The target is a T9SS type A sorting domain-containing protein from Chryseobacterium.

Target sequence: MKSGQKLNIAIKNAKRNLKAEIYDMTGQLLTAARGSVEEINKKVNDRMQNLKTGIYIISIYDEDTSLYQSKIIKE

Starting nanobody binder, numbered sequentially along its chain: EVQLVESGGGLVQTGGSLRLSCTASGSGFSLYNLGWYRQVPGTQYELVAGIQSDGKINYEDSVKGRFTISRDNAKNTLYLQMNSLKPEDTGMYYCAGRNLLRQRSSWGQGTQVTVSS

Predicted complex (target, then binder):
Amino acid sequence: MKSGQKLNIAIKNAKRNLKAEIYDMTGQLLTAARGSVEEINKKVNDRMQNLKTGIYIISIYDEDTSLYQSKIIKE
Amino acid sequence: EVQLVESGGGLVQTGGSLRLSCTASGSGFSLYNLGWYRQVPGTQYELVAGIQSDGKINYEDSVKGRFTISRDNAKNTLYLQMNSLKPEDTGMYYCAGRNLLRQRSSWGQGTQVTVSS
């Protein structure tokens, strides 16, 4: 992910109480957010702006169901 | 999977101290990377202090030197000693962690910390 770029997390789920989690390479959970897909996109992008260069894992869940997991390279 | 319950929150004056505890039930506590998180109102939960299963510790810059995280695997308990508290430390504090063999984190219900002027 280059400076100034935004993630577009596309999940077809209408629920408004999804959970997103951001982890670093050591497996440490850095942040979590709740909301709709649109709210999560905003919160995750806002948080990614402040992260140092590195590799991060983004995971999104609907209760017990994994909906999205991606490795993101912040450059 | 573990179930996490926080305690020790409360009202304290600026400069005071609190000790938070997080007690786990269930199995596998020693395998968990654990942390204390506080919620920015209306937004996300941010790491305050983390302690990995191998003992590595990380702190948010604003709490370094004032907060100490520790764990006692024999008692299935995570601690946060909070000293020199400031009004900006006010918030809901959550214990959370993930077993490295699982793909989701477990969260407690939160304990309120309020620091008055």
């Amino acid at each position: 992910m280059k400076s100034g770029q935004k993630l577009n997390i596309a999940i077809k789920n209408a629920k408004r109480n999804l959970k997103a989690e951001i982890y670093d390479m050591t497996g440490q959970l850095l942040t979590a957010a709740r909301g709709s897909v649109e709210e999560i996109n905003k919160k995750v992008n806002d948080r990614m702006q402040n992260l140092k260069t590195g590799i991060y894992i983004i995971s999104i869940y609907d209760e017990d169901t994994s909906l999205y997991q991606s490795k993101i390279i912040k450059e | 999977e573990v179930q996490l319950v926080e305690s020790g929150g409360g009202l304290v004056q600026t400069g005071g101290s609190l000790r938070l505890s997080c007690t786990a039930s269930g199995s596998g506590f020693s395998l968990y990377n654990l942390g204390w998180y506080r919620q920015v109102p209306g937004t996300q939960y941010e790491l305050v202090a983390g302690i990995q299963s191998d003992g590595k510790i990380n702190y948010e810059d604003s709490v370094k030197g004032r907060f100490t995280i520790s764990r006692d695997n024999a008692k299935n308990t995570l601690y946060l000693q909070m000293n020199s508290l400031k009004p900006e430390d006010t918030g809901m504090y959550y214990c959370a962690g993930r077993n490295l063999l699982r793909q989701r984190s477990s969260w407690g219900q939160g304990t309120q910390v309020t620091v008055s002027s």

All structures and binding effects described here are computed, not measured.

## Variant 1

Is N99H in the binder a gain-of-affinity substitution?

Prediction: No, computed affinity is about unchanged. Neither asparagine nor histidine at this CDR3 position makes lasting contact with the target, although binder R104 stops resting against target Y61. The starting design is kept.

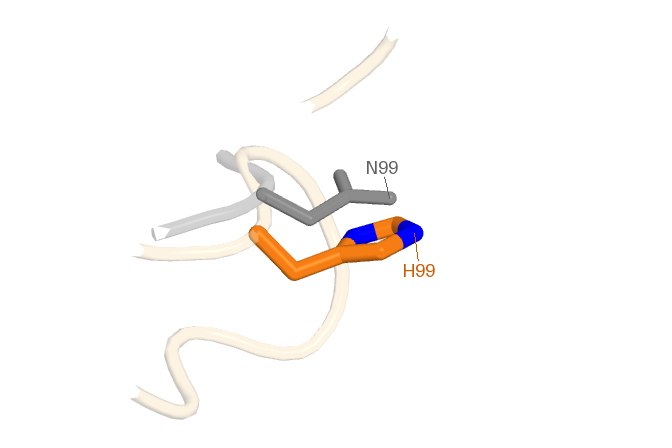
N99H, with the old side chain gray and the new one orange; target residues, blue in other close-ups, are too distant to appear. In every panel, a dashed line is a polar contact in that particular model; the text follows the consensus of the predictions, so the two can differ.

## Variant 2

Can I order G50L, R104F and S105T together without worrying about losing binding?

Prediction: No, binding is expected to drop. In the starting design, CDR2 residue G50 grazes target Q28. In CDR3, S105 hydrogen-bonds to target E21, while R104 lies against target Y61, hydrogen-bonds to the target E63 backbone and forms a salt bridge with target D64. The variant cannot be placed reliably, so the cause is uncertain, but phenylalanine cannot make that salt bridge.

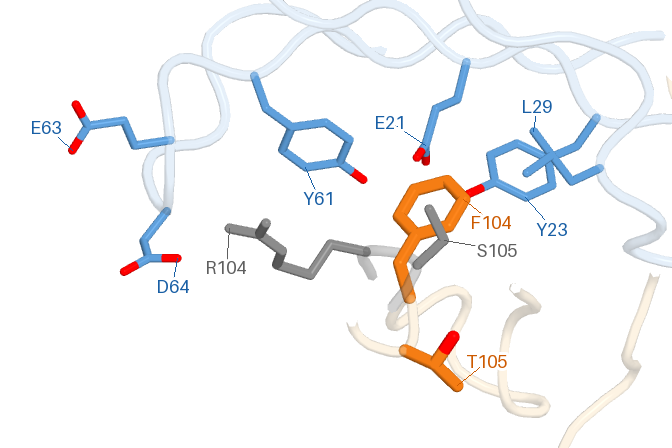
R104F and S105T, overlaid on the earlier pose near target E21, Y61 and D64.

## Variant 3

Suppose Q52L and R104A were present. Would the nanobody become a poorer binder?

Prediction: Yes, a poorer one in the model, with no dependable binding geometry. Leucine cannot reproduce the hydrogen bond from the Q52 side chain in CDR2 to target T26, and alanine lacks arginine's reach and charge. Either substitution could be responsible.

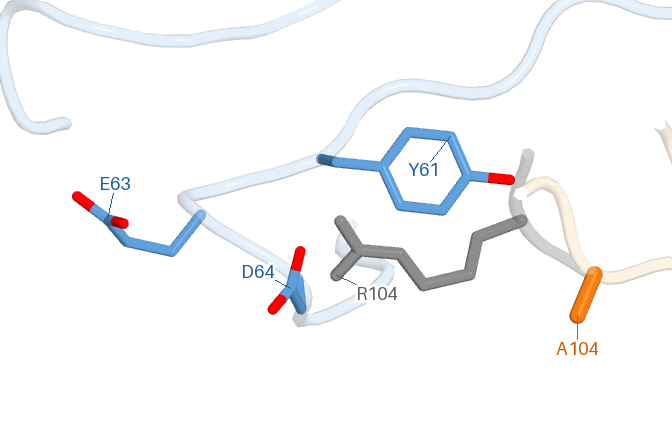
R104A beside target Y61, E63 and D64.

## Variant 4

Does R104Y alone do anything to binding at all?

Prediction: Yes, it weakens predicted binding and leaves the pose uncertain. Tyrosine could in principle stack on target Y61, but it offers no positive charge to target D64. This isolated substitution suggests that the salt bridge matters.

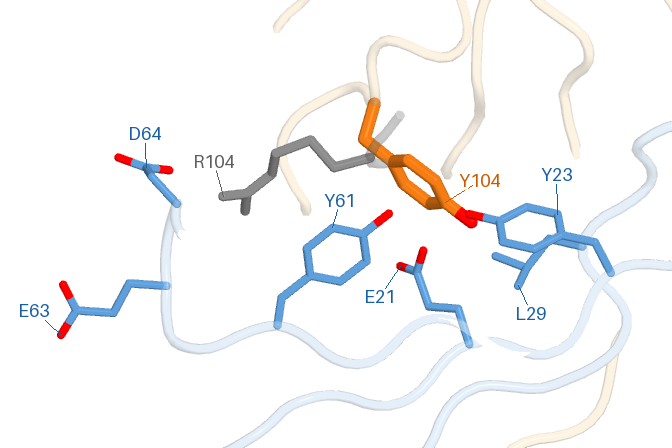
R104Y, overlaid on the earlier pose near target Y23, Y61 and D64.

## Variant 5

Is the nanobody a worse binder after G50V and R104K than the best design so far?

Prediction: Yes, it is predicted to bind worse, and its contacts are unresolved. Lysine keeps the charge facing target D64 but lacks arginine's flat, branched tip, while valine adds bulk near target Q28. Either could hurt, and the starting design still stands.

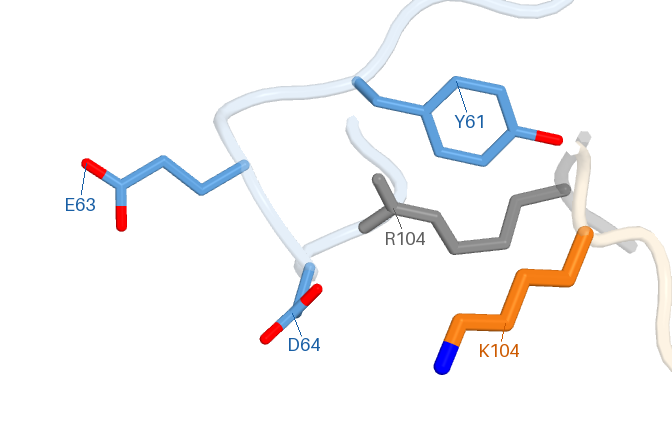
R104K, overlaid on the earlier pose near target Y61, E63 and D64.

## Variant 6

Is Q52H a gain-of-affinity substitution?

Prediction: Yes, computed affinity improves. Glutamine hydrogen-bonds to target T26, whereas histidine bonds to both target T26 and Q28 and presses against T26. Its ring probably fills the space beside this loop better. Binder R104 also settles against target D64. Q52H is carried forward.

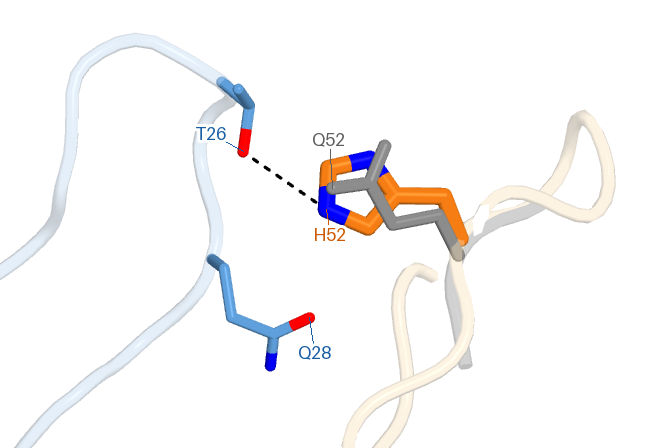
Q52H beside target T26 and Q28.

## Variant 7

Can I order I51Q with R104Y without risking binding?

Prediction: No, binding is expected to drop sharply, and no reliable complex emerges. I51 in CDR2 only brushes target Q28, but a polar replacement might disturb the binder's own packing. R104Y, already unfavorable alone, again removes the charge that pairs with target D64.

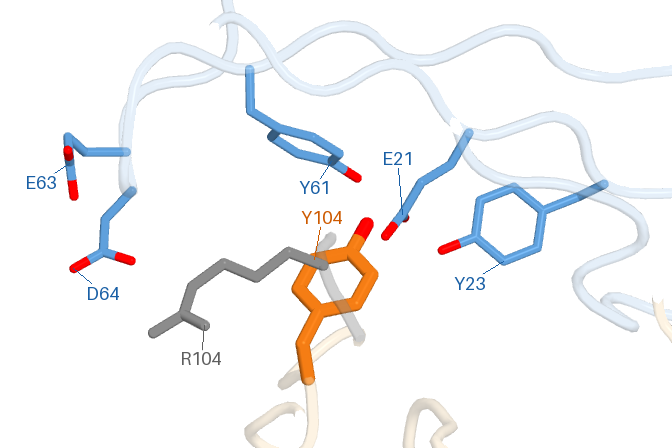
R104Y, overlaid on the earlier pose near target E21, Y61 and D64.

## Variant 8

Suppose H52S, R104T and S105F were present. Would this be a poorer binder?

Prediction: Yes, a much poorer one is predicted. The substitutions remove the ring against target T26, the charge facing target D64 and the hydroxyl near target E21. With no trustworthy pose and all three changed together, their effects cannot be separated.

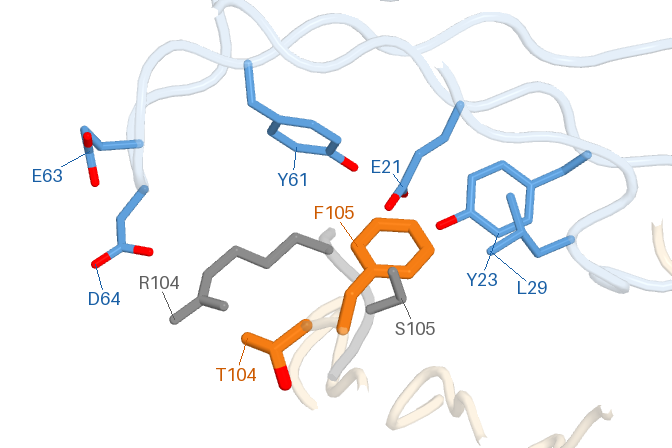
S105F and R104T, overlaid on the earlier pose near target E21, Y61 and D64.

## Variant 9

Do R98M, Q103F and R104A do anything to binding?

Prediction: Yes, they greatly weaken modelled binding. Beforehand, these CDR3 residues all meet the target: R98 leans on target Y23, the Q103 backbone bonds to target Y61, and R104 pairs with target D64. The new contacts are uncertain, but losing both arginines plausibly loosens the loop's grip.

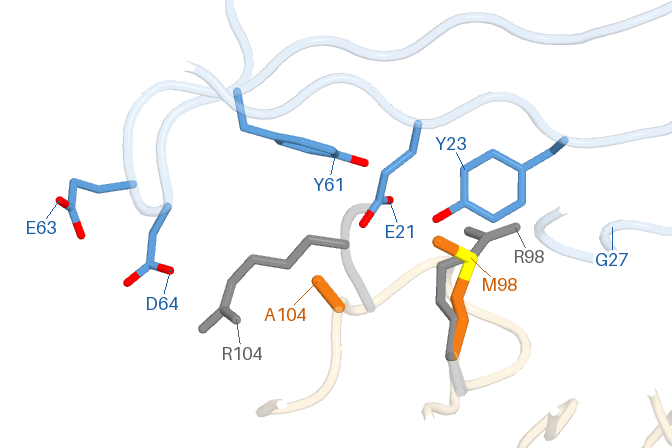
R104A and R98M, overlaid on the earlier pose near target Y23, Y61 and D64.

## Variant 10

Is the nanobody a worse binder after H52L and Q103L than the best design so far?

Prediction: No, it is predicted to bind better. L52 gives up histidine's hydrogen bonds and rests against target Q28. In CDR1, new hydrogen bonds join N33 to the target G27 backbone and the L34 backbone to target Q28. L103 loses the bond to target Y61 and only skims target S66. A closer fit around target Q28 may explain the gain, though neither substitution is isolated. Both are carried forward.

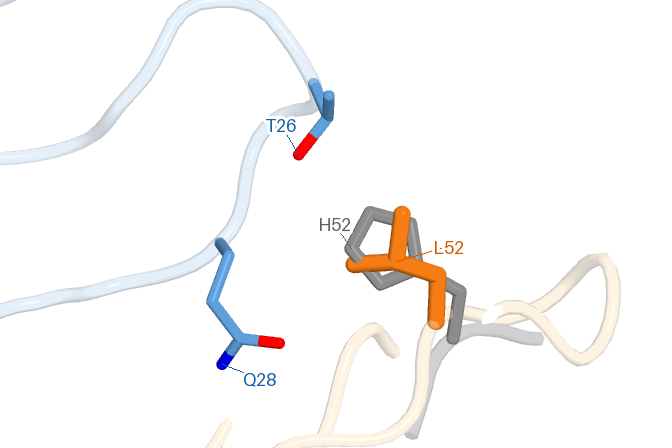
H52L beside target T26 and Q28.

## Variant 11

Do D54S, I57T and L103Q bring a gain in affinity?

Prediction: Yes, computed affinity improves. Restoring Q103 restores its backbone hydrogen bond to target Y61. Binder positions 54 and 57 in CDR2 make no persistent target contact before or after, so contacts do not explain any contribution from them. All three substitutions are kept.

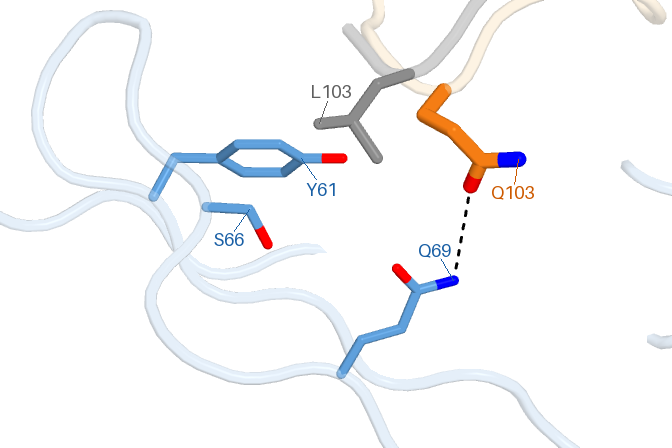
L103Q beside target Y61, S66 and Q69.

## Variant 12

Can I order N33M, L34F and Q103S without worrying about losing binding?

Prediction: No, a large drop is expected. M33 touches target G27 without a hydrogen bond, F34 loses the backbone bond to target Q28, and S103 loses the one to target Y61. Framework residues G42, T43 and Q44 also lose contacts with target K43, R34 and A33, respectively. New contacts from binder Y45, R98 and S105 apparently do not compensate.

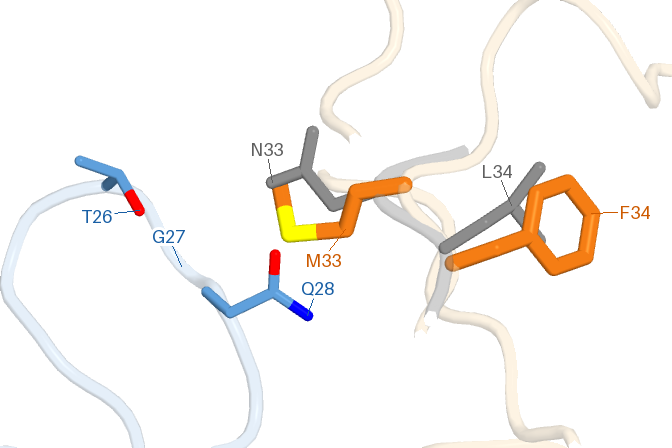
N33M and L34F beside target T26, G27 and Q28.

## Variant 13

Suppose G35L and L52V were present. Would the nanobody become a poorer binder?

Prediction: Yes, far poorer in the model, which finds no convincing pose. G35 in CDR1 just reaches target Q28, so leucine may crowd that spot. Valine may also fit target T26 and Q28 less well than the longer L52.

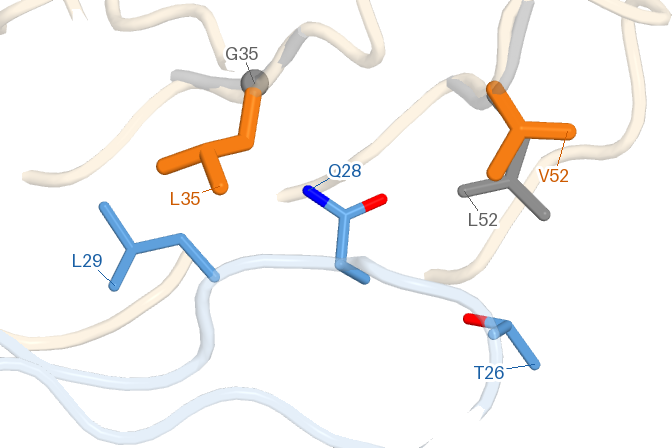
L52V and G35L, overlaid on the earlier pose near target T26, Q28 and L29.

## Variant 14

Do L52Q, S53T and Q103L affect binding at all?

Prediction: Yes, they weaken predicted binding greatly. L52's packing against target T26 and Q28 shrinks to a glancing touch of T26, and binder N33 loses its bond to target G27. Position 53 has no stable contact either way, and L103 here keeps the backbone bond to target Y61. This points to L52Q without proving it.

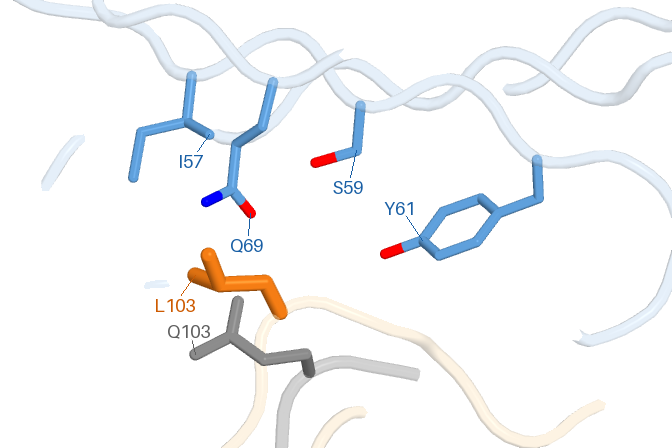
Q103L beside target I57, S59, Y61 and Q69.

## Variant 15

Is the nanobody worse after G50L, L52M and S105E than the best design so far?

Prediction: Yes, it is predicted to bind far worse, with no clear placement. S105 hydrogen-bonds to target K19 and E21, and glutamate could be repelled by E21. Extra bulk at position 50 or a more flexible chain at 52 could also spoil the fit at target Q28.

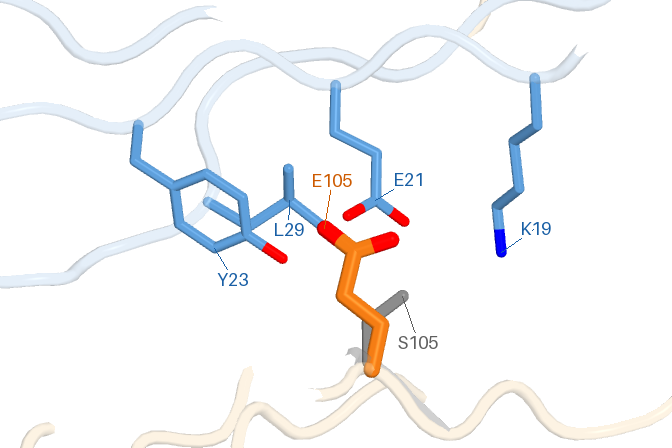
S105E, overlaid on the earlier pose near target K19 and E21.

## Variant 16

Do N33T, R102E and Q103F bring a gain in affinity?

Prediction: No, computed affinity is about the same. F103 lies against target Y23, I57 and Q69, and its backbone bonds to target S59 instead of Y61. Binder R98, R104 and S105 gain hydrogen bonds too. However, T33 trades the bond to target G27 for packing against target Q28, while binder L52 leaves Q28 and binder G42 releases target K43. Position 102 stays without lasting contact. Gains and losses seem to cancel, and the substitutions are not kept.

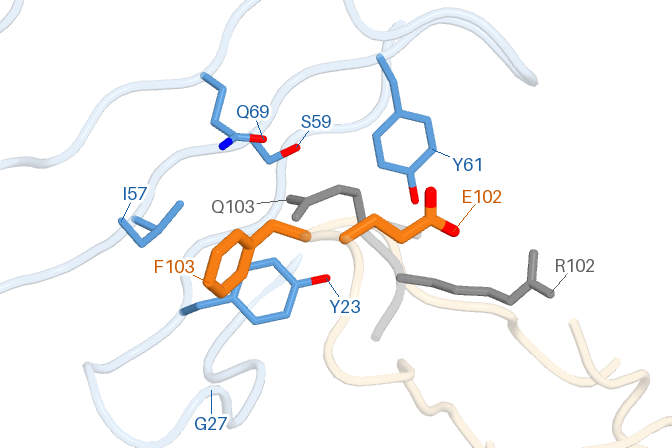
Q103F and R102E with target Y23, I57, S59 and Q69.

## Variant 17

Can I order G35P, L52R and R104Y and expect to keep binding?

Prediction: No, modelled binding falls steeply, and the complex is poorly defined. Proline may strain the backbone near target Q28, arginine puts a long charged chain where leucine fits target T26 and Q28, and tyrosine forfeits the salt bridge to target D64. Any of these could contribute.

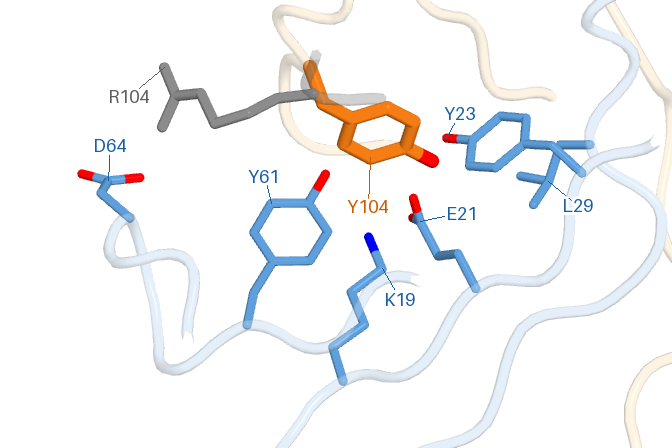
R104Y, overlaid on the earlier pose near target Y23, Y61 and D64.

## What this target wants

Variant 11 is the best overall. It differs from the start by Q52L, D54S and I57T and is predicted to bind far better, with a confidently modelled interface.

Final sequence: EVQLVESGGGLVQTGGSLRLSCTASGSGFSLYNLGWYRQVPGTQYELVAGILSSGKTNYEDSVKGRFTISRDNAKNTLYLQMNSLKPEDTGMYYCAGRNLLRQRSSWGQGTQVTVSS

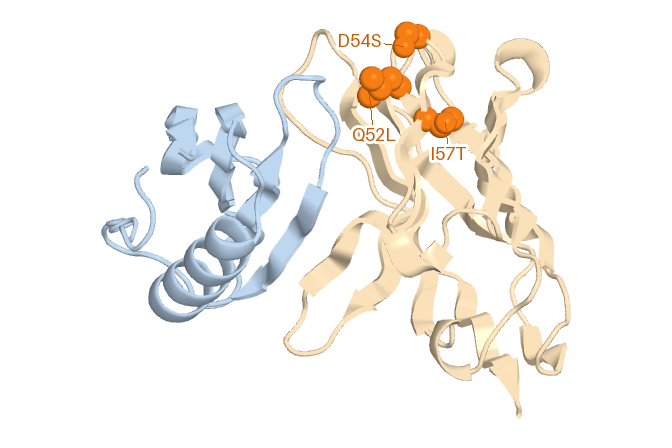
The final complex, with the target pale blue, the binder pale orange and the side chains that differ from the start as orange spheres.

The predictions favor a binder whose framework lies along target residues 28 to 34. Binder T43, Y45 and L47 pair backbone to backbone with target R34, A32 and L30. The aromatic Y37 and W107 cover target L29, and acidic E46 pairs with target R47. These framework positions are never varied, so their roles rest on modelled contacts alone.

In the binder's loops, the predictions favor leucine at 52 against target T26 and Q28, with histidine also preferred to glutamine. They favor arginine at 104 for target Y61 and D64, and apparently a small polar serine at 105 for target K19 and E21. N33, L34 and Q103 add hydrogen bonds, though positions 33 and 103 accept other residues in some combinations.

Above all, the predictions argue against replacing R104, since every variant that does so fares worse. They also discourage enlarging G35 or G50 and replacing S105, although those substitutions appear only alongside others.